The target was CsgE from Salinibacter, a component of the machinery that assembles and exports curli fibres. The binding site was a mostly helical surface, formed by two stretches of the chain and an adjoining loop.

Target sequence: MRGLVVDETITPQGRTFYTEFYGVWQSPPVDGFYTVEVREKPTPGRAALVRVFVNDDVTFQARLQPRTDIAERALQAARRTYGYVRSGQGILQIY

The binder was an antibody Fv, numbered here sequentially along each chain.

Starting design: VH: QVQLVQSGAEVKKPGSSVKVSCKASGGNFSSAIIHWVRQAPGQGLEWIGRIILVMDLPNYNQKFKGRATITADKSTSTAYMELSSLRSEDTAVYYCARGGERSPGILGYWGQGTLVTVSS VL: QIQLTQSPSSLSASVGDRVTITCSASSSVMAIYWYQQKPGKAPKAWIYYTSKLESGVPSRFSGSGSGTDYTLTISSLQPEDFATYYCQQHHPEGVTFGGGTKVEIK

Co-folded model of the target and the binder:
Amino acid sequence: MRGLVVDETITPQGRTFYTEFYGVWQSPPVDGFYTVEVREKPTPGRAALVRVFVNDDVTFQARLQPRTDIAERALQAARRTYGYVRSGQGILQIY
Amino acid sequence: QVQLVQSGAEVKKPGSSVKVSCKASGGNFSSAIIHWVRQAPGQGLEWIGRIILVMDLPNYNQKFKGRATITADKSTSTAYMELSSLRSEDTAVYYCARGGERSPGILGYWGQGTLVTVSS
Amino acid sequence: QIQLTQSPSSLSASVGDRVTITCSASSSVMAIYWYQQKPGKAPKAWIYYTSKLESGVPSRFSGSGSGTDYTLTISSLQPEDFATYYCQQHHPEGVTFGGGTKVEIK
Repeated sequence: MRGLVVDETITPQGRTFYTEFYGVWQSPPVDGFYTVEVREKPTPGRAALVRVFVNDDVTFQARLQPRTDIAERALQAARRTYGYVRSGQGILQIY
Repeated sequence: QVQLVQSGAEVKKPGSSVKVSCKASGGNFSSAIIHWVRQAPGQGLEWIGRIILVMDLPNYNQKFKGRATITADKSTSTAYMELSSLRSEDTAVYYCARGGERSPGILGYWGQGTLVTVSS
Repeated sequence: QIQLTQSPSSLSASVGDRVTITCSASSSVMAIYWYQQKPGKAPKAWIYYTSKLESGVPSRFSGSGSGTDYTLTISSLQPEDFATYYCQQHHPEGVTFGGGTKVEIK
């Protein structure tokens, strides 16, 4: 597998997001190595902020609240992150 | 209110191909994941593949790679599954299914099924 | 490809019995999904994310598990629960189903 996918989520909502993201994730055909990380940051009001990283670049973020369609957000995240990696942006270059 | 309506039953000879259609109504087809699952008489469920429409990416069960082709037409909200080089073991009910609204990972909406009979 | 093994393949039980169905994965999964299928009908989504009931599913059903070992439990079997139950996993490499567990009412 070219890209490592890492779960850094901590709440049930965050884990749901990661589960749905991972289940649809597909590595684009690119040269180079990258890591996809899903991180969660607590925010005021007990909402969770989830962010998807390709290496150090944020490709998607969303606030997970009780009414949030988490599965829809995860699919959007997978689409956006796929497009980002496929473009070659943020992929580590060796100098 | 998502509804999936499949094309009618087919009788095929060995070595031929079949193409089953699945027309969706309700919901947003362009953001859907459409799965194809078959069930031989008296047997369990077998996943053929899926198409992830937001990424226009099909995935296939390795068992069916080279024989199955999954496509979609967003303008008519219709998905297709074509299975080639048919054998008698391919006799089954073929279902399309759409990912659920709470989880695309669950197959939340199912078509009525299409019986494909392969006999000489 | 992750293989799912359901046990038992069939069972008979009386109305009111507690029924437990297991689903074992060949490698760790993050969640298991369950379907109910009655003869002649398409499967119905039943439990998602291991333990969450789909709309309209009676509260006598529950799901649990983690890693490779998951269960579906019916706390007090009812006549309408006669069906075959399938587990499923969802992975980048694809979807797989368990072989099914047929529940018959004595």

Every structure and outcome described here came from a model's prediction, not from an experiment. Binder residues are marked heavy or light, and all others belong to the target.

At the start, heavy Val54, Met55 and Leu57 in CDR-H2 covered a patch around target Leu75, Arg79 and Tyr82. Target Glu20 took hydrogen bonds from heavy Ser103, the heavy Gly105 backbone, light Tyr33 and light Tyr49. Light Met30 rested on target Tyr18, Thr19 and Tyr22. Each mutant was built on the best design so far, called the working design, and compared with it.

## Mutant 1: heavy 31 and 56, light 31

With lysine in place of heavy Ser31, glycine in place of heavy Asp56 and aspartate in place of light Ala31, the binder was predicted to hold the target far more loosely. Originally, the serine had grazed target Leu75, the alanine had grazed Thr19, and heavy Asp56 had made no lasting contact. The mutant could not be placed reliably, and such sparse contacts did not explain the loss.

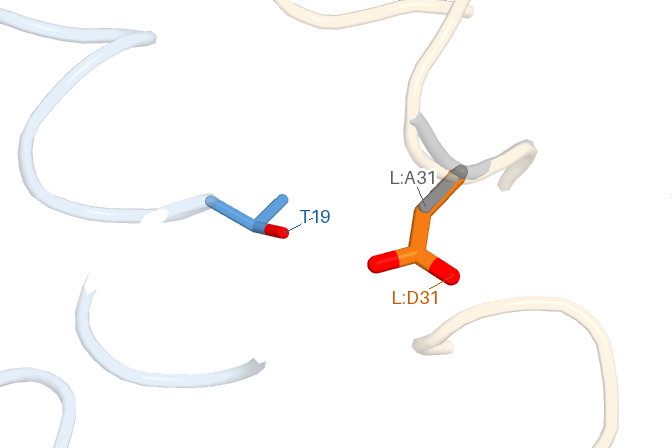
Aspartate (orange) in place of light Ala31 (gray), laid onto the earlier design's pose, with target Thr19 (blue). The close-ups each come from a single predicted structure, whose polar contacts are dashed; only those that persist from model to model count as bonds in the text.

## Mutant 2: heavy 59, light 49

Once proline stood in place of heavy Asn59 and isoleucine in place of light Tyr49, binding was expected to decrease. The tyrosine had lain against target Thr16 and Glu20 and hydrogen-bonded to the latter. No dependable pose emerged, so either losing that ring or straining the backbone with proline could have been responsible.

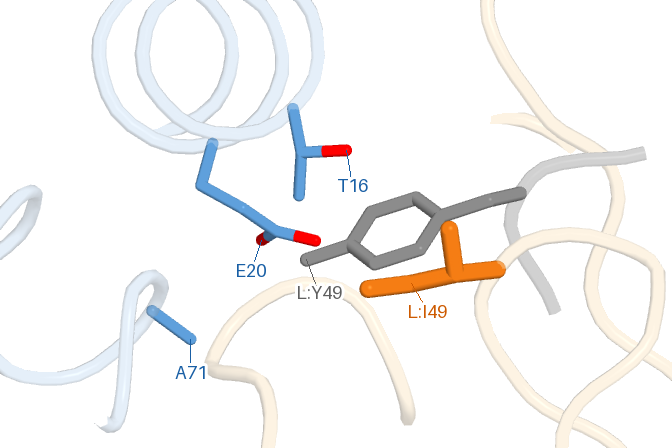
Isoleucine in place of light Tyr49, with target Thr16, Glu20 and Ala71.

## Mutant 3: heavy 101, light 49

With aspartate in place of heavy Glu101 and phenylalanine in place of light Tyr49, the modelled complex seemed about as tightly bound. Either acid only brushed target Asp69 and Ala71. Phenylalanine met Thr16 and Thr19 but lacked the hydroxyl that had bonded to Glu20. The heavy Gly105 bond to Glu20 also went, as did the light Met30 contact with Tyr22. The aromatic ring may therefore have mattered more than its hydroxyl.

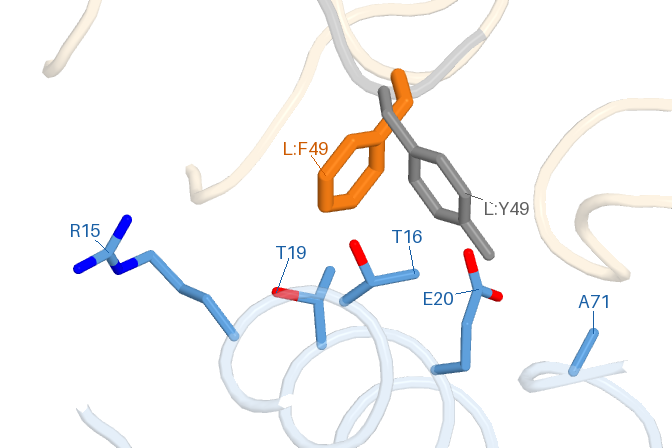
Phenylalanine in place of light Tyr49, with target Thr16, Thr19 and Glu20.

## Mutant 4: heavy 52, light 33

For tyrosine in place of heavy Ile52 and isoleucine in place of light Tyr33, the predicted binding outlook was strongly negative. Heavy Ile52 had just reached target Val24 and Leu75, while light Tyr33 had bonded to Glu20. Crowding by the new ring and loss of that bond were both possible causes, but the pose was too uncertain to tell.

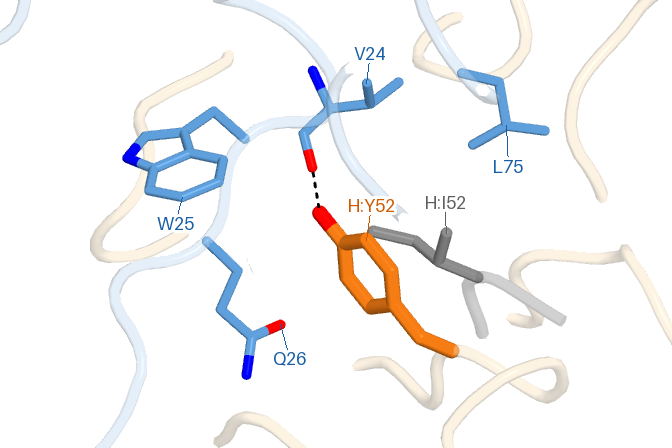
Tyrosine in place of heavy Ile52, with target Val24, Trp25, Gln26 and Leu75.

## Mutant 5: heavy 57, light 33 and 91

Given phenylalanine in place of heavy Leu57, histidine in place of light Tyr33 and phenylalanine in place of light His91, the binder was computed to bind far worse. The mutations altered a leucine lying against target Gln26 and Tyr82, a hydrogen-bond partner of Glu20, and a histidine skimming Tyr22 and Gly23. No trustworthy pose resulted, and no single mutation could be blamed. The start remained the working design.

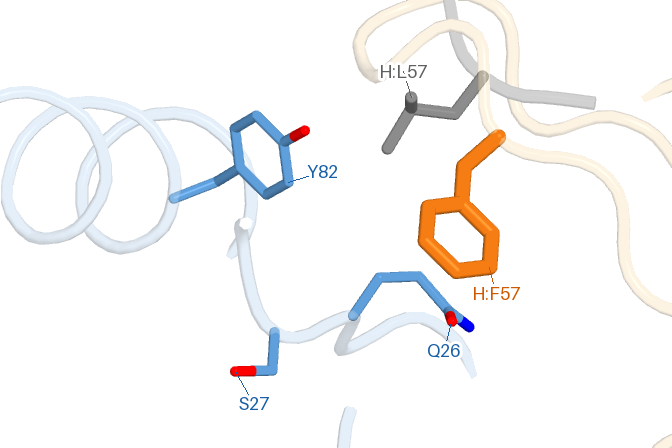
Phenylalanine in place of heavy Leu57, with target Gln26, Ser27 and Tyr82.

## Mutant 6: heavy 54 and 105, light 91

After receiving isoleucine in place of heavy Val54, leucine in place of heavy Gly105 and threonine in place of light His91, the binder was predicted to hold on far more tightly. Isoleucine kept valine's contacts with target Leu75 and Arg79. Where glycine had offered a backbone bond to Glu20, leucine spread across Thr19, Glu20 and Gly23. Threonine settled against Tyr22, which histidine had only skimmed. Heavy Arg50 gained a bond to target Gln26 as light Pro92 lost one, and heavy Met55 left target Ala78.

A helical glycine such as target Gly23 leaves room for a partner's side chain, so leucine plausibly buried more surface, although its share was not isolated. All three mutations were carried forward.

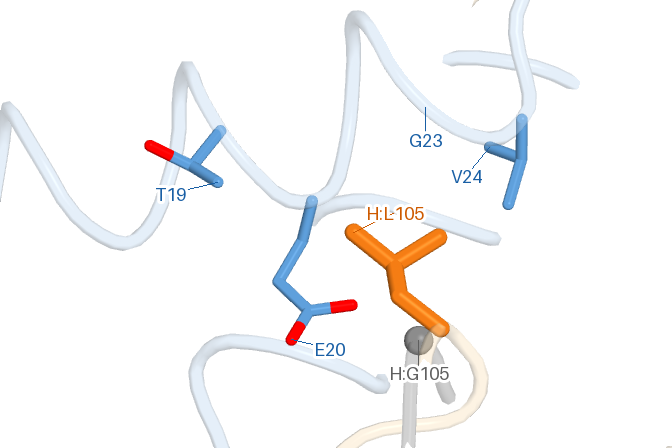
Leucine in place of heavy Gly105, with target Thr19, Glu20, Gly23 and Val24.

## Mutant 7: light 30

Once leucine stood in place of light Met30, binding was expected to increase. In the working design, methionine had reached only target Tyr18 and Thr19, whereas leucine also met Tyr22. The branched, less flexible side chain probably fitted this aromatic patch more closely. It joined the working design.

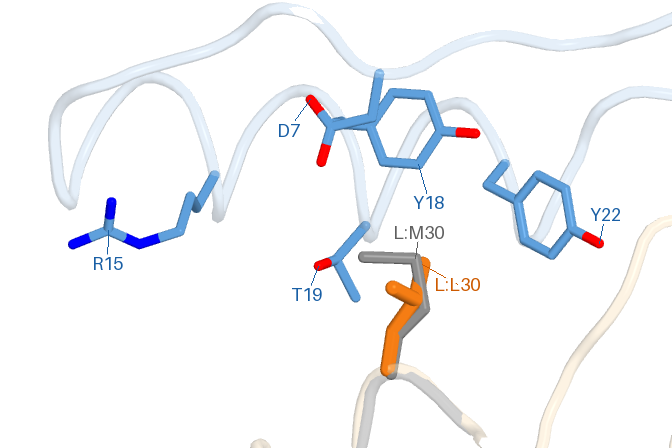
Leucine in place of light Met30, with target Tyr18, Thr19 and Tyr22.

## Mutant 8: heavy 50

With tyrosine in place of heavy Arg50, the modelled complex seemed about as tightly bound. Arginine had hydrogen-bonded to target Gln26 and the Gly23 backbone, while tyrosine merely brushed those residues and Val24. The bonds may have added little net strength, as often happens where water competes for polar groups. Arginine stayed.

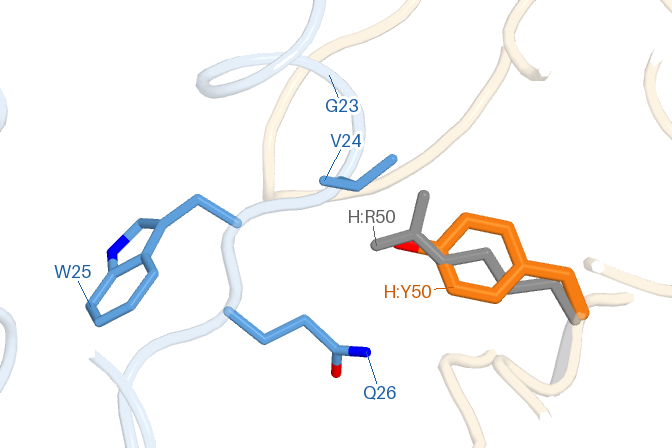
Tyrosine in place of heavy Arg50, with target Gly23, Val24 and Gln26.

## Mutant 9: light 30 and 92

For tryptophan in place of light Leu30 and alanine in place of light Pro92, the predicted binding outlook was strongly negative. Tryptophan kept target Tyr18 but exchanged Thr19 and Tyr22 for Asp7 and Arg15, suggesting that it was too large for leucine's niche. Alanine still touched Tyr22 and added a backbone-to-backbone bond there, but lost proline's contact with Trp25. Light His90 gained contact with target Gly23. Either mutation could have done the damage, and neither was kept.

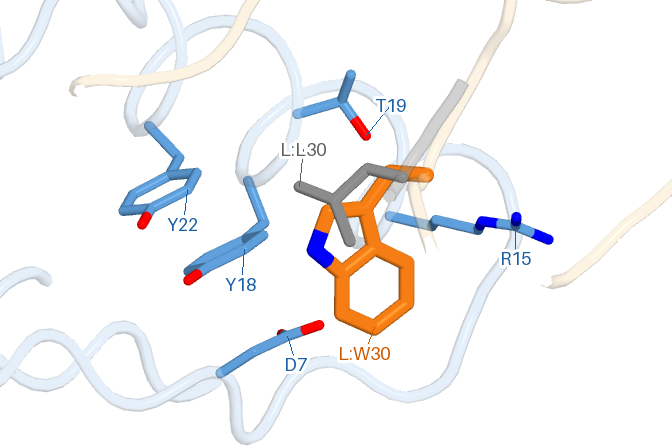
Tryptophan in place of light Leu30, with target Asp7, Arg15, Tyr18, Thr19 and Tyr22.

## Mutant 10: heavy 54, 102 and 103

Given leucine in place of heavy Ile54, glutamate in place of heavy Arg102 and tyrosine in place of heavy Ser103, the binder was computed to bind about the same. Leucine preserved the contacts with target Leu75 and Arg79, and the charge reversal fell at the fringe, near Ala71. Serine's bond to Glu20 vanished, along with the packing of light Tyr49 against that residue, so neither appeared essential. The working design was unchanged.

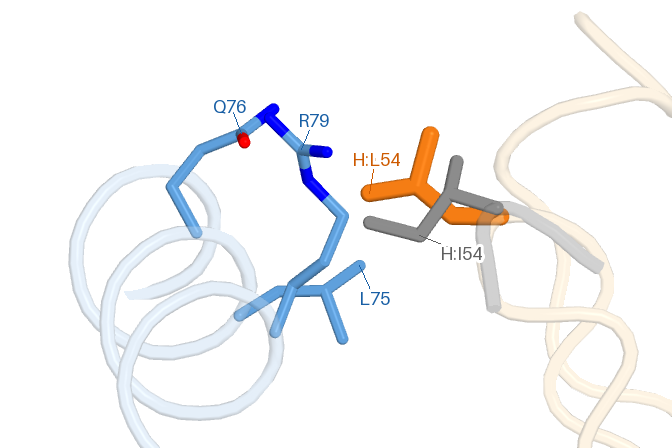
Leucine in place of heavy Ile54, with target Leu75, Gln76 and Arg79.

## Mutant 11: heavy 104, light 90

After receiving lysine in place of heavy Pro104 and threonine in place of light His90, the binder was predicted to hold on more tightly. Lysine retained proline's contact with target Ala71 and added a salt bridge to Glu72 and a backbone bond to Glu20. Proline has no amide hydrogen to donate, so replacing it plausibly allowed that bond. Threonine sat against Gly23, which histidine had scarcely reached, while heavy Arg50 lost its bond to Gln26. Both mutations were carried forward, their separate contributions unknown.

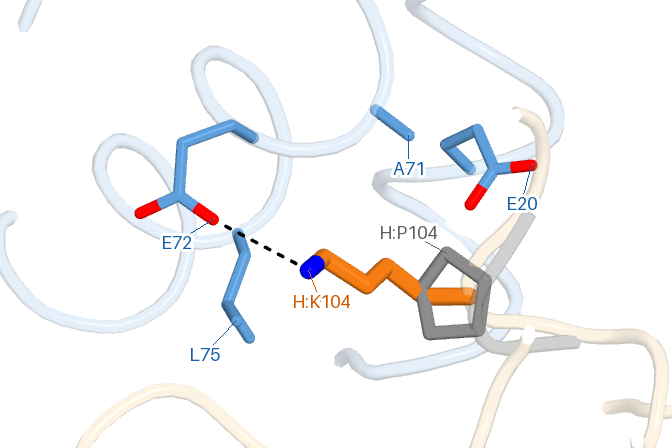
Lysine in place of heavy Pro104, with target Glu20, Ala71 and Glu72.

## Mutant 12: heavy 31

Once aspartate stood in place of heavy Ser31, binding was expected to stay level. Serine had grazed target Glu72 and Leu75, and aspartate grazed only Leu75. The salt bridge from heavy Lys104 to Glu72 also disappeared, hinting that it contributed little. Serine was retained.

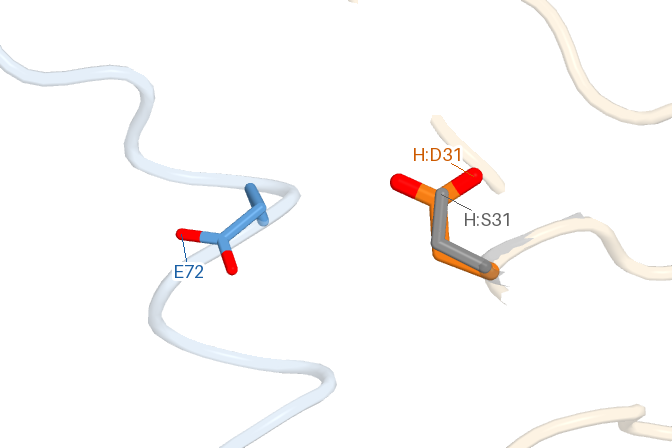
Aspartate in place of heavy Ser31, with target Glu72.

## Mutant 13: heavy 54

With valine in place of heavy Ile54, the modelled complex seemed about as tightly bound. Both side chains lay against target Leu75 and Arg79. This reversal suggested that the gain in mutant 6 had come mainly from heavy Leu105, light Thr91 or both. Isoleucine stayed.

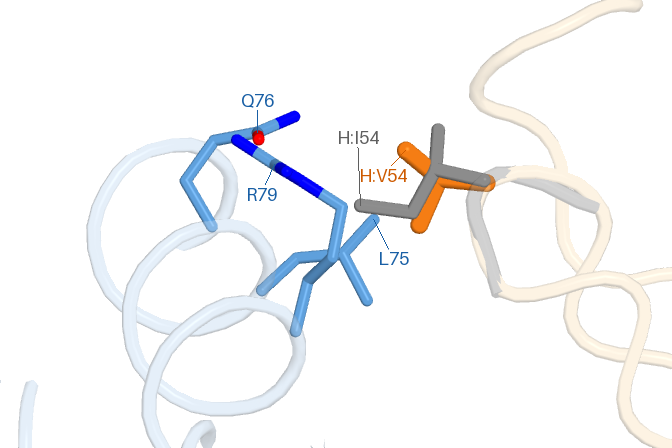
Valine in place of heavy Ile54, with target Leu75, Gln76 and Arg79.

## Mutant 14: heavy 103, light 30 and 33

For lysine in place of heavy Ser103, isoleucine in place of light Leu30 and asparagine in place of light Tyr33, the predicted binding outlook was neutral. Lysine gave up serine's bond to target Glu20, while isoleucine kept leucine's contacts with Tyr18, Thr19 and Tyr22. Asparagine made no lasting contact, but by then light Tyr33 had only been brushing Thr19, so there was probably little to lose. New contacts from heavy Arg102 to target Asp69 and the Thr68 backbone may have offset any cost. None of these mutations was kept.

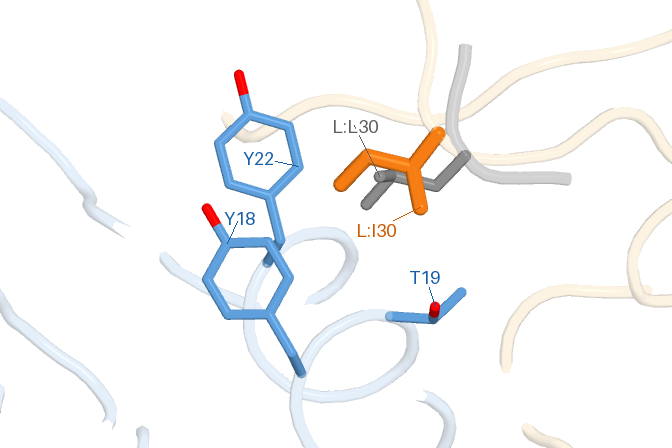
Isoleucine in place of light Leu30, with target Tyr18, Thr19 and Tyr22.

## Mutant 15: heavy 104, light 91

Given leucine in place of heavy Lys104 and aspartate in place of light Thr91, the binder was computed to bind about the same. Leucine traded the salt bridge for contact with target Leu75, keeping Ala71 and the backbone bond to Glu20. That shared bond may have mattered more than the charge. Aspartate met Tyr22 as threonine had, and heavy Arg50 regained its bond to Gln26. The working design stood.

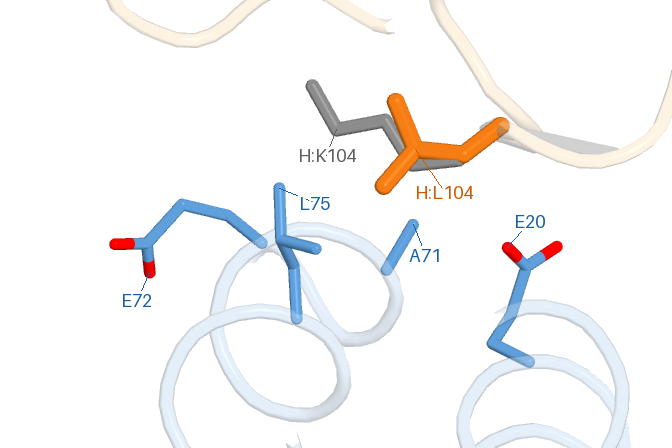
Leucine in place of heavy Lys104, with target Glu20, Ala71, Glu72 and Leu75.

## Mutant 16: light 90

After receiving glutamine in place of light Thr90, the binder was predicted to hold on about as tightly. Glutamine made only glancing contact with target Gly23, so threonine's closer fit there appeared dispensable. Threonine was retained.

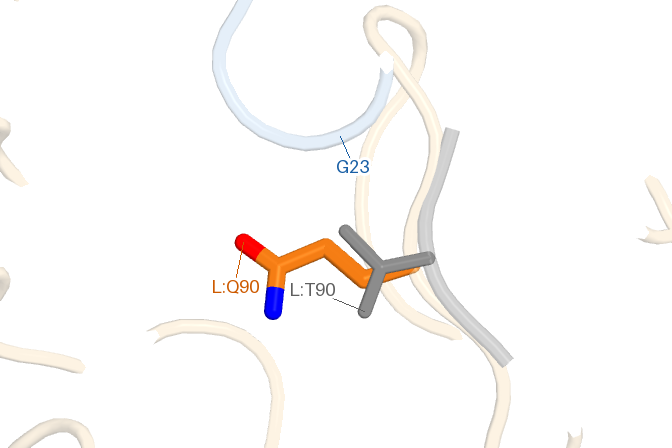
Glutamine in place of light Thr90, with target Gly23.

## What the predictions favored

The best design overall was mutant 11, predicted to bind far better than the start and modelled with a confident interface. It carried heavy Ile54, Lys104 and Leu105, together with light Leu30, Thr90 and Thr91.

Final design: VH: QVQLVQSGAEVKKPGSSVKVSCKASGGNFSSAIIHWVRQAPGQGLEWIGRIILIMDLPNYNQKFKGRATITADKSTSTAYMELSSLRSEDTAVYYCARGGERSKLILGYWGQGTLVTVSS VL: QIQLTQSPSSLSASVGDRVTITCSASSSVLAIYWYQQKPGKAPKAWIYYTSKLESGVPSRFSGSGSGTDYTLTISSLQPEDFATYYCQQTTPEGVTFGGGTKVEIK

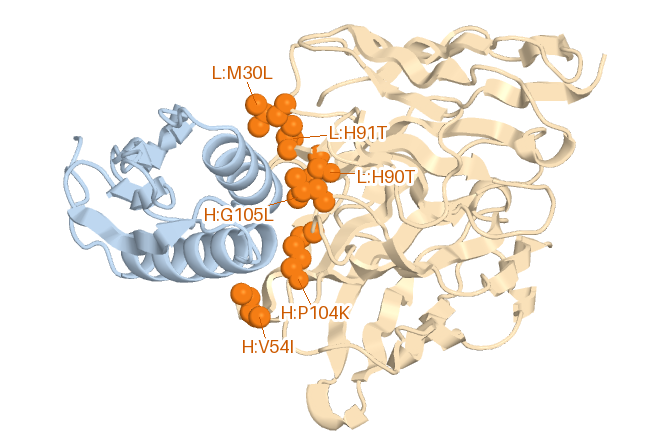
The whole final complex, with the target pale blue, the binder pale orange and the side chains that differ from the start as orange spheres.

The predictions favored close packing along the target helix from Tyr18 to Gly23. Light 30 suited a medium, branched hydrophobic residue: leucine outdid methionine, and isoleucine served in a combined mutant. Leucine at heavy 105 and threonine at light 91 accompanied the largest gain. On the other helical stretch, heavy 54 accepted valine, isoleucine or leucine against target Leu75 and Arg79, while heavy Met55 and Leu57 covered target Tyr82.

Around target Glu20, the favored designs had an aromatic ring at light 49 and a backbone hydrogen bond from heavy 104, whether lysine or leucine. Individual side-chain hydrogen bonds and the salt bridge to Glu72 appeared expendable.

The predictions disfavored combinations that put aromatic bulk at light 30, heavy 52 or heavy 57, or that paired loss of the light 49 ring with proline at heavy 59. Those changes always came with other mutations, so the warning applied most firmly to the combinations themselves.